Scientist: The target is the small subunit of molybdopterin converting factor from Actinomycetes: MAVVTVRYWAGAKRAAGVDHEMLAADTVGRLRAVLAERPALLQLSVVASFLVDGQRAHDTTALGDGAEVDVLPPFAGG

The starting binder is an antibody Fv: VH: EVQLVQSGAEVKKPGSSVKVSCKASGGTFSRLAISWVRQAPGQGLEWMGVINLLFDTINYAQKFQGRVTITADESTSTAYMELSSLRSEDTAVYYCARTDEKYFDPFALHYWGQGTLVTVSS VL: NFMLTQPHSVSESPGKTVTISCTRSSGDDIYGTVQWYQQRPGSAPTTVIYDDDERFSGVPDRFSGSIDSSSNSASLTISGLKTEDEADYYCQSNDFFLFVSVFGGGTKLTVL

Where do they meet?

Colleague: The antibody covers a hydrophobic surface including target W9, L44, V47, L51 and L72 through F75, bordered by positively charged K13, R14 and R56. All structures and outcomes here are computed predictions, not measurements. Numbering is sequential along each chain, and residues without a chain label are the target's.

Scientist: Heavy-chain F104 rests against W9, L51, D70 and L72, and the light-chain G32 backbone hydrogen-bonds to R14. Does heavy-chain F104H with light-chain G32R tend to improve or spoil binding?

Colleague: It is predicted to improve it, so this variant becomes the parent, the design that later substitutions build on. Histidine keeps all but the D70 contact, suggesting a smaller ring suffices. Arginine keeps the backbone bond despite placing like charge near R14. Neither substitution can be credited alone.

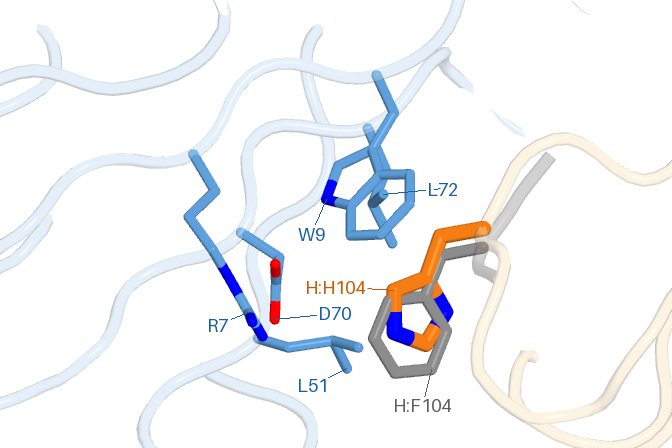
Heavy-chain F104H near target W9, L51 and L72, with the old side chain gray, the new one orange and target residues blue. Throughout, dashed lines are the polar contacts of just the one model drawn; some don't hold up in repeat predictions, and the text doesn't count them.

Scientist: Light-chain Y31 touches G11, A15, Q43 and L44 and hydrogen-bonds to the A40 and L44 backbones. Light-chain F99 touches P73 and F75. Would light-chain Y31F and F99P raise or lower binding?

Colleague: Neither; predicted binding is about unchanged, and the parent stays. Lacking the hydroxyl, phenylalanine loses those two bonds and settles toward V47, P73 and P74, while proline makes no lasting contact. Gains and losses may cancel.

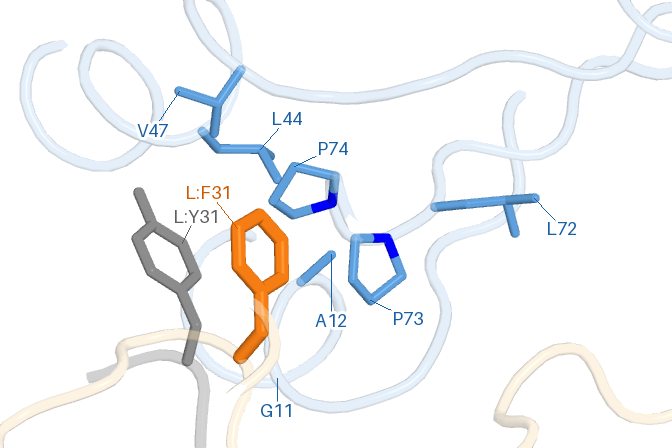
Light-chain Y31F near target L44, V47, P73 and P74.

Scientist: Is light-chain Y31F expected to increase affinity when paired with light-chain R32A, replacing the arginine beside R14?

Colleague: No, little change is expected. Phenylalanine keeps a backbone bond to G11 and packing against L44, while alanine has no stable partner. Less repulsion might offset the lost bonds.

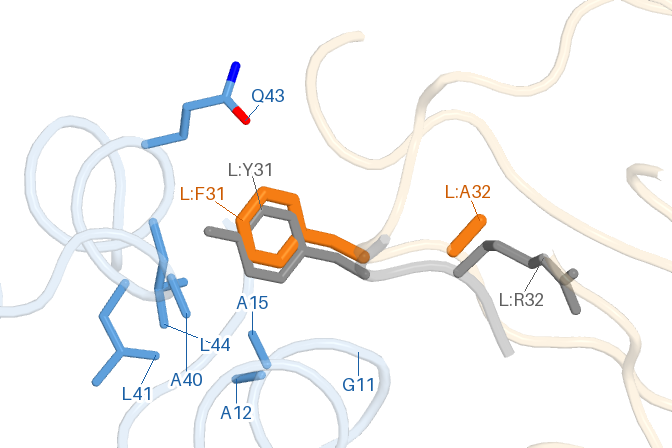
Light-chain Y31F and R32A near target G11, A40 and L44.

Scientist: Heavy-chain R31 hydrogen-bonds to the G54 backbone, and heavy-chain L54 leans on L51. Is the variant with heavy-chain R31S and L54E an upgrade or a downgrade?

Colleague: A predicted downgrade. Serine loses the bond, glutamate only grazes the target, and the salt bridge from heavy-chain D56 to R56 disappears. A carboxylate probably suits hydrophobic L51 poorly.

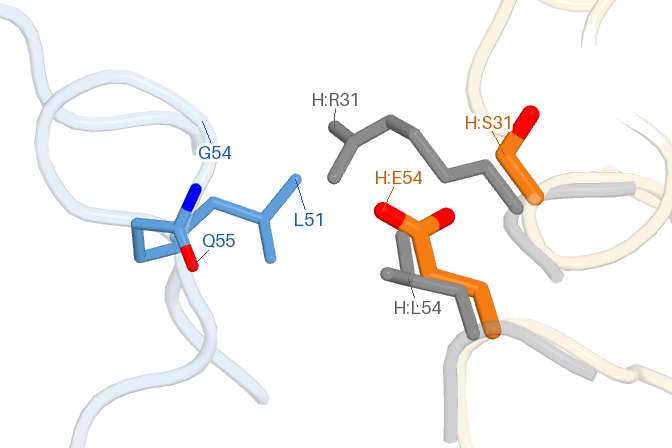
Heavy-chain L54E and R31S near target L51 and G54.

Scientist: Heavy-chain F55 nestles among S49, L51, R56, L72 and F75, and the light-chain I30 backbone bonds to R14. Does heavy-chain F55Q with light-chain I30W retain, exceed or fall short of the parent's binding?

Colleague: It falls far short in the prediction. Glutamine has a backbone bond to R56 but packs against F75 alone. Tryptophan reaches A15, Q43 and L44, which apparently cannot replace the lost aromatic packing, or brings its own cost.

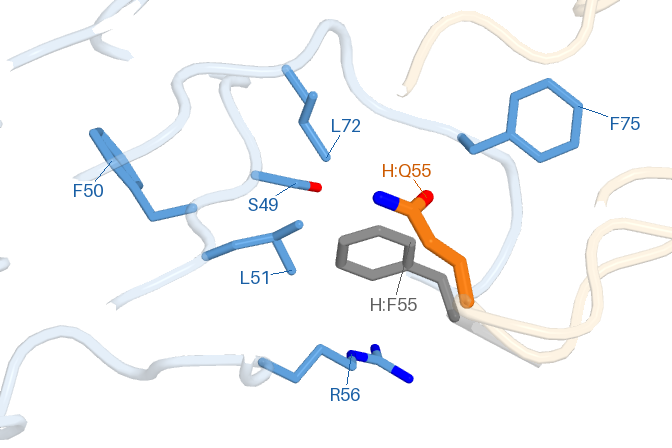
Heavy-chain F55Q near target L51, R56, L72 and F75.

Scientist: Light-chain D29 only brushes R14, while light-chain Y31 lies against A15 and L44. Could you tell me whether light-chain D29R and Y31R improve affinity?

Colleague: No, predicted affinity drops sharply. The antibody cannot be placed reliably, so the new contacts are unknown. Two added positive charges near R14 and a hydrophobic patch are a plausible cause.

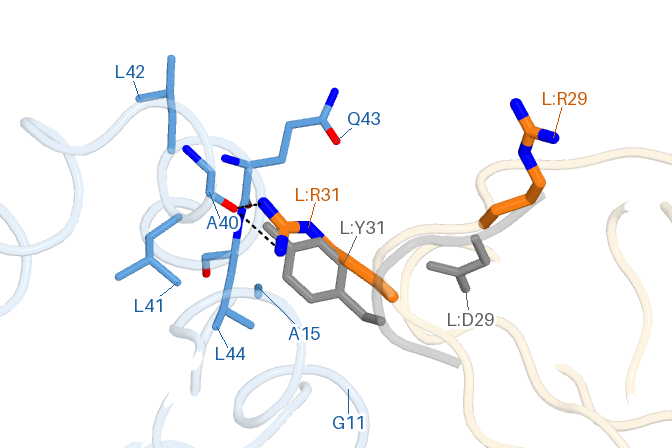
Light-chain Y31R and D29R with target G11, A15 and L44.

Scientist: Take heavy-chain F55N and Y103H with light-chain F96M and F97W. The first replaces the ring by L51 and L72. Heavy-chain Y103 touches W9, light-chain F96 touches L44, P73 and P74, and light-chain F97 touches Q43 and V47. Do these tend to improve or spoil binding?

Colleague: They are predicted to spoil it badly. Asparagine hardly reaches the target and methionine loses L44, whereas histidine and tryptophan keep their predecessors' partners. That points tentatively to the rings lost at heavy-chain 55 and light-chain 96.

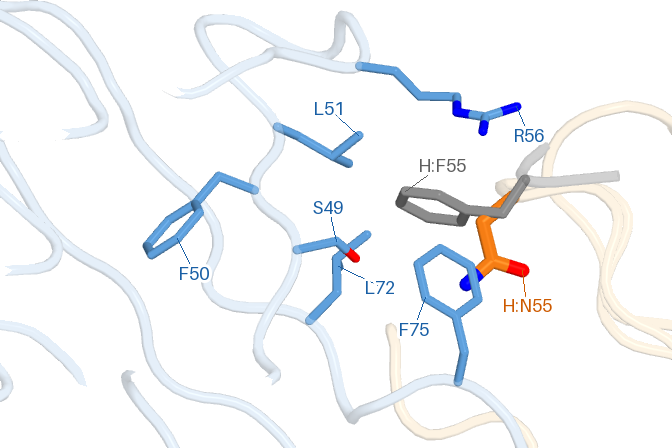
Heavy-chain F55N near target L51, R56, L72 and F75.

Scientist: Would heavy-chain R31Q, at the bond to G54, and light-chain F96K, at the ring on L44, P73 and P74, raise or lower binding?

Colleague: Lower it greatly, the predictions say. Glutamine just skims G54, and lysine leaves L44 and P73, lying along P74 and F75. Burying a charge in this nonpolar patch is probably costly.

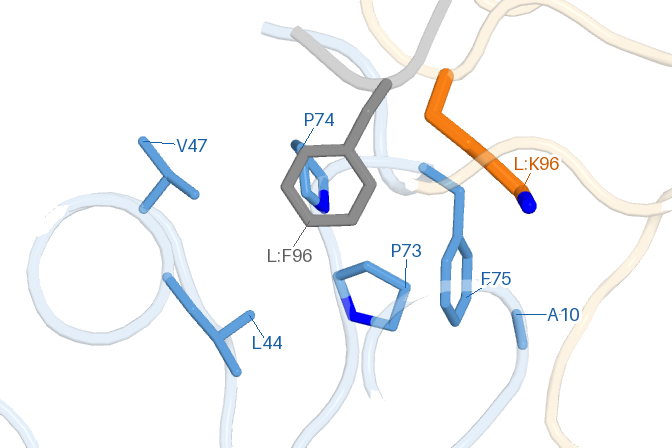
Light-chain F96K near target L44, P73, P74 and F75.

Scientist: Heavy-chain K102 grazes W9, light-chain T33 touches A10, and light-chain F96 and F99 share P73. Is heavy-chain K102L with light-chain T33Y, F96M and F99Y expected to increase affinity?

Colleague: No, a large decrease is expected. No dependable arrangement emerges, so contacts cannot explain it, though this variant again lacks light-chain F96.

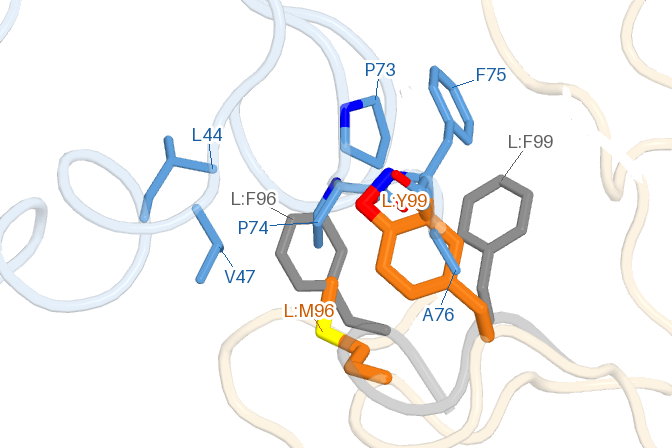
Light-chain F99Y and F96M with target L44, P73 and F75.

Scientist: Heavy-chain I58 skims A76, light-chain L98 has no regular partner, and light-chain Y31 and F99 touch L44 and F75, respectively. Is heavy-chain I58Y with light-chain Y31F, L98A and F99P an upgrade or a downgrade?

Colleague: A predicted upgrade, and all four enter the parent. Tyrosine packs against G78 and forms a backbone bond with it. Phenylalanine contacts A12, L44, V47, P73 and P74, while alanine and proline make little or no contact. Light-chain Y31F and F99P were neutral together, so the gain presumably needs one or both of the other substitutions.

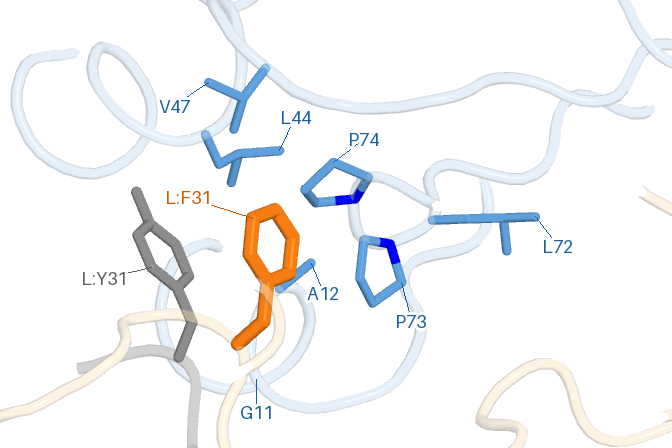
Light-chain Y31F near target A12, L44, V47 and P73.

Scientist: Light-chain R32 still sits by R14, and light-chain E54 brushes K13. Does the variant with light-chain R32A and E54K retain, exceed or fall short of this parent's binding?

Colleague: It is predicted to exceed it and becomes the parent. Alanine keeps the backbone bond to R14 without the like charge, and light-chain D29 gains such a bond. Reduced repulsion may help, but the same alanine brought no gain in its earlier pairing, and lysine adds like charge near K13, so the explanation is incomplete.

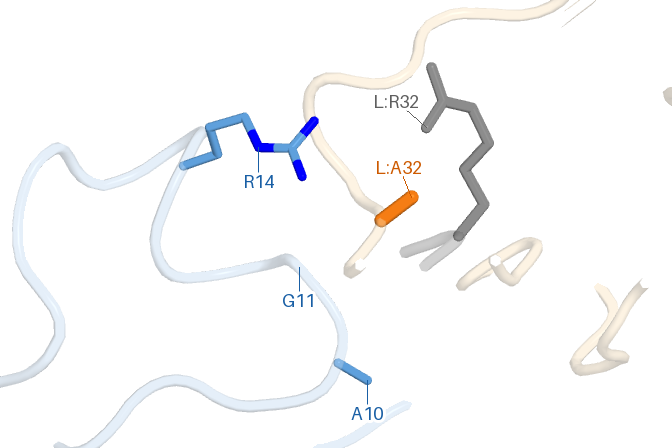
Light-chain R32A near target A10, G11 and R14.

Scientist: Now light-chain D29 and D51 form salt bridges with R14 and K13, respectively. Light-chain F31 touches A15, Q43 and L44, and light-chain F96 spans A10, A12, L44 and L72 through P74. Do light-chain D29S, F31V, D51W and F96Y improve affinity?

Colleague: No, computed affinity drops steeply. Both bridges vanish, tryptophan lies on W9 and A10, valine touches only G11, and tyrosine keeps just P73 and P74. Lost charge pairing and thinner packing probably both matter.

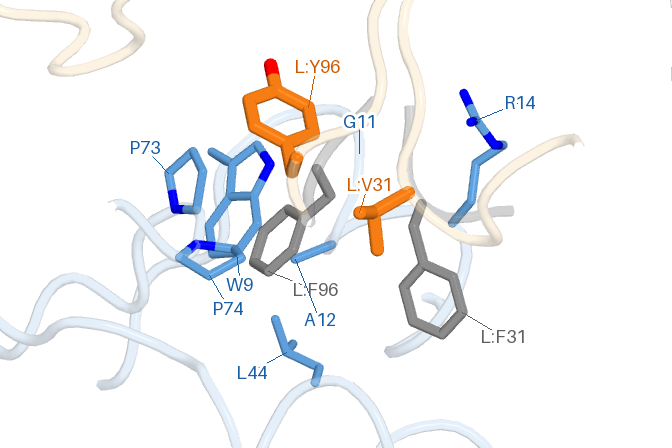
Light-chain F96Y and F31V near target G11, L44, P73 and P74.

Scientist: Heavy-chain Y103 rests on W9, and light-chain N94 hydrogen-bonds to the A10 backbone. Does heavy-chain Y103D with light-chain N94S tend to improve or spoil binding?

Colleague: It seems to do neither in the prediction, so the parent stays. Aspartate scarcely meets W9 and serine loses the bond. These contacts may be dispensable, or offset by new ones elsewhere.

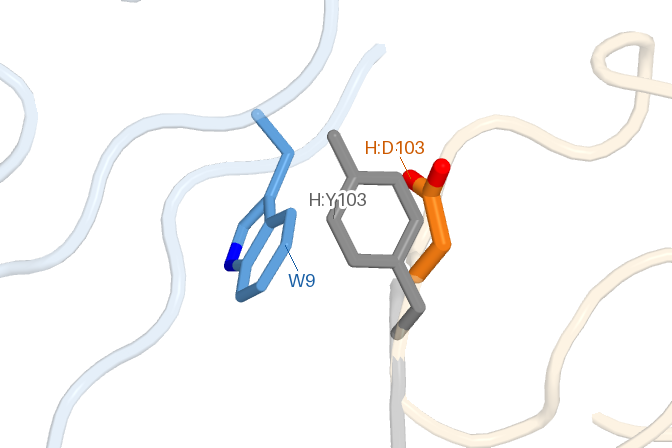
Heavy-chain Y103D near target W9.

Scientist: Light-chain F56 has no consistent target contact. Would light-chain F56P, with the same light-chain N94S, raise or lower binding?

Colleague: Neither; modelled binding stays about level. Neither new residue holds the target, again suggesting that the bond to A10 is optional.

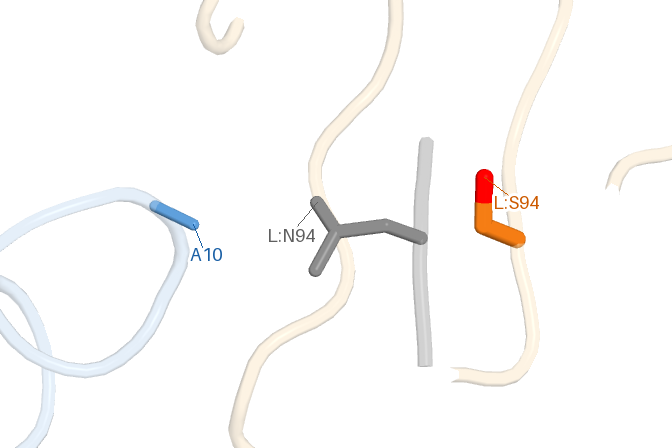
Light-chain N94S near target A10.

Scientist: Light-chain I30 lies against R14 and A15, and light-chain F96 fills the patch around L44 and P73. Are light-chain I30T and F96R expected to increase affinity?

Colleague: No, a large decrease is expected. Arginine touches only G11, threonine hardly meets R14, and light-chain D29 loses its hold on R14. As with lysine, a charge seems a poor replacement for that ring, though neither substitution is tested alone.

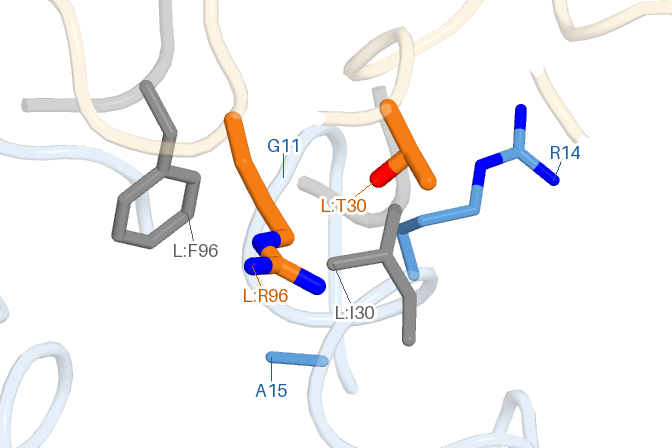
Light-chain F96R and I30T near target G11, R14 and A15, with the old binder overlaid on the new pose.

Scientist: Heavy-chain H104 touches W9, L51 and D70. Light-chain F31 meets A15, Q43 and L44, light-chain T33 meets A10, and light-chain P99 now covers P73 through F75. Is heavy-chain H104M with light-chain F31Q, T33K and P99V an upgrade or a downgrade?

Colleague: A large predicted downgrade. Methionine trades L51 and D70 for L72, glutamine contacts only G11, valine loses P73, and lysine brings positive charge near R14. Poorer packing and repulsion may add up.

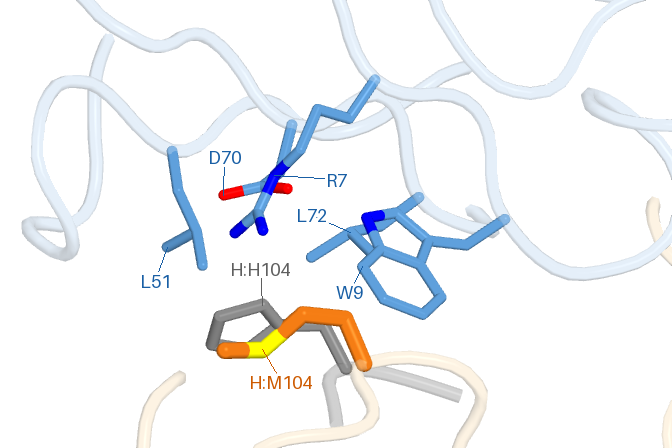
Heavy-chain H104M near target W9, L51, D70 and L72.

Scientist: Heavy-chain P106 sits on F75, and light-chain D29 pairs with R14. Does heavy-chain P106G with light-chain D29T retain, exceed or fall short of the parent's binding?

Colleague: It is predicted to fall short. Glycine loses F75, and threonine keeps a backbone bond to R14 but cannot form the salt bridge. Either loss could matter, as could a more flexible loop.

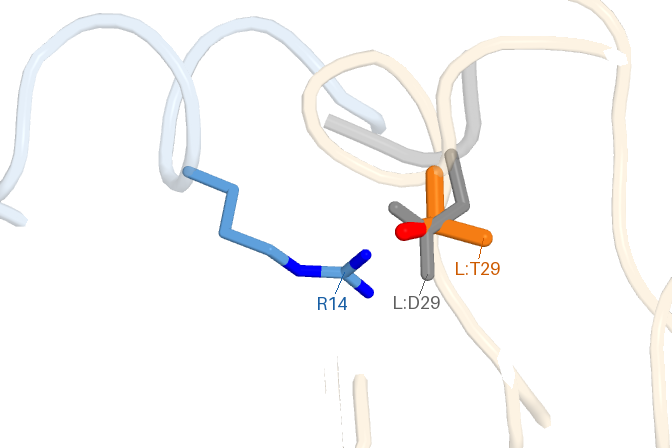
Light-chain D29T near target R14.

Scientist: Light-chain F97 covers Q43, L44 and V47, and light-chain P99 covers P73 through F75. Could you tell me whether light-chain F97S and P99G improve affinity?

Colleague: No, predicted affinity drops. Serine merely brushes A76, glycine loses contact, and the antibody shifts, with heavy-chain T57 leaving F75 through G77. The larger nonpolar residues probably help seat the binder.

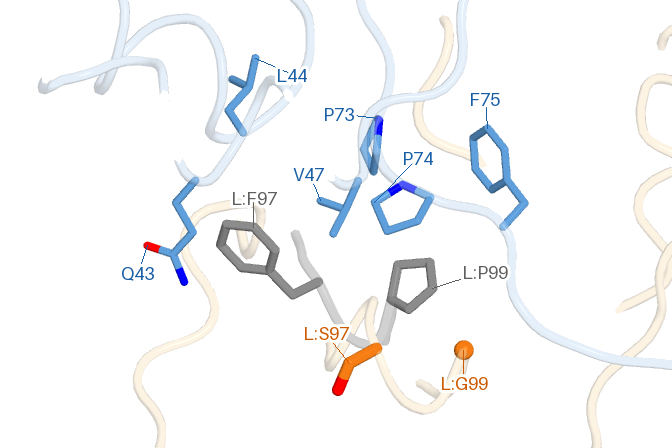
Light-chain F97S and P99G near target L44, V47, P73 and F75.

Scientist: Which design comes out best overall?

Colleague: The one carrying heavy-chain I58Y and F104H with light-chain Y31F, G32A, E54K, L98A and F99P. It is predicted to bind far better than the start, with a confidently modelled interface: VH: EVQLVQSGAEVKKPGSSVKVSCKASGGTFSRLAISWVRQAPGQGLEWMGVINLLFDTYNYAQKFQGRVTITADESTSTAYMELSSLRSEDTAVYYCARTDEKYHDPFALHYWGQGTLVTVSS VL: NFMLTQPHSVSESPGKTVTISCTRSSGDDIFATVQWYQQRPGSAPTTVIYDDDKRFSGVPDRFSGSIDSSSNSASLTISGLKTEDEADYYCQSNDFFAPVSVFGGGTKLTVL

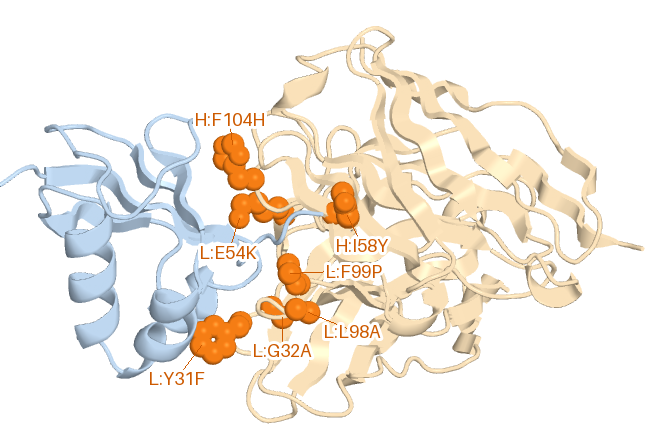
The final complex, with the target pale blue, the binder pale orange and side chains that differ from the start as orange spheres.

Scientist: So what does this target want from a binder?

Colleague: The substitutions come in groups, so individual roles are inferred. The predictions favor two phenylalanine anchors: heavy-chain F55 against L51, L72 and F75, and light-chain F96 against L44, P73 and P74. Every variant replacing either fares far worse. Around them, they favor aromatic rings at light-chain 31 and 97, a compact ring at heavy-chain 104 on W9, proline at heavy-chain 106, proline or phenylalanine at light-chain 99, and possibly tyrosine at heavy-chain 58 by G78.

At the charged edge, the favored design pairs light-chain D29, D51 and D52 with K13 and R14 and keeps light-chain 32 small. Heavy-chain 103 and light-chain 56 and 94 appear tolerant. The predictions argue against putting charged or small polar residues on the central hydrophobic patches, removing the acidic partners of K13 and R14, or adding positive charge at light-chain 29, 31 or 33.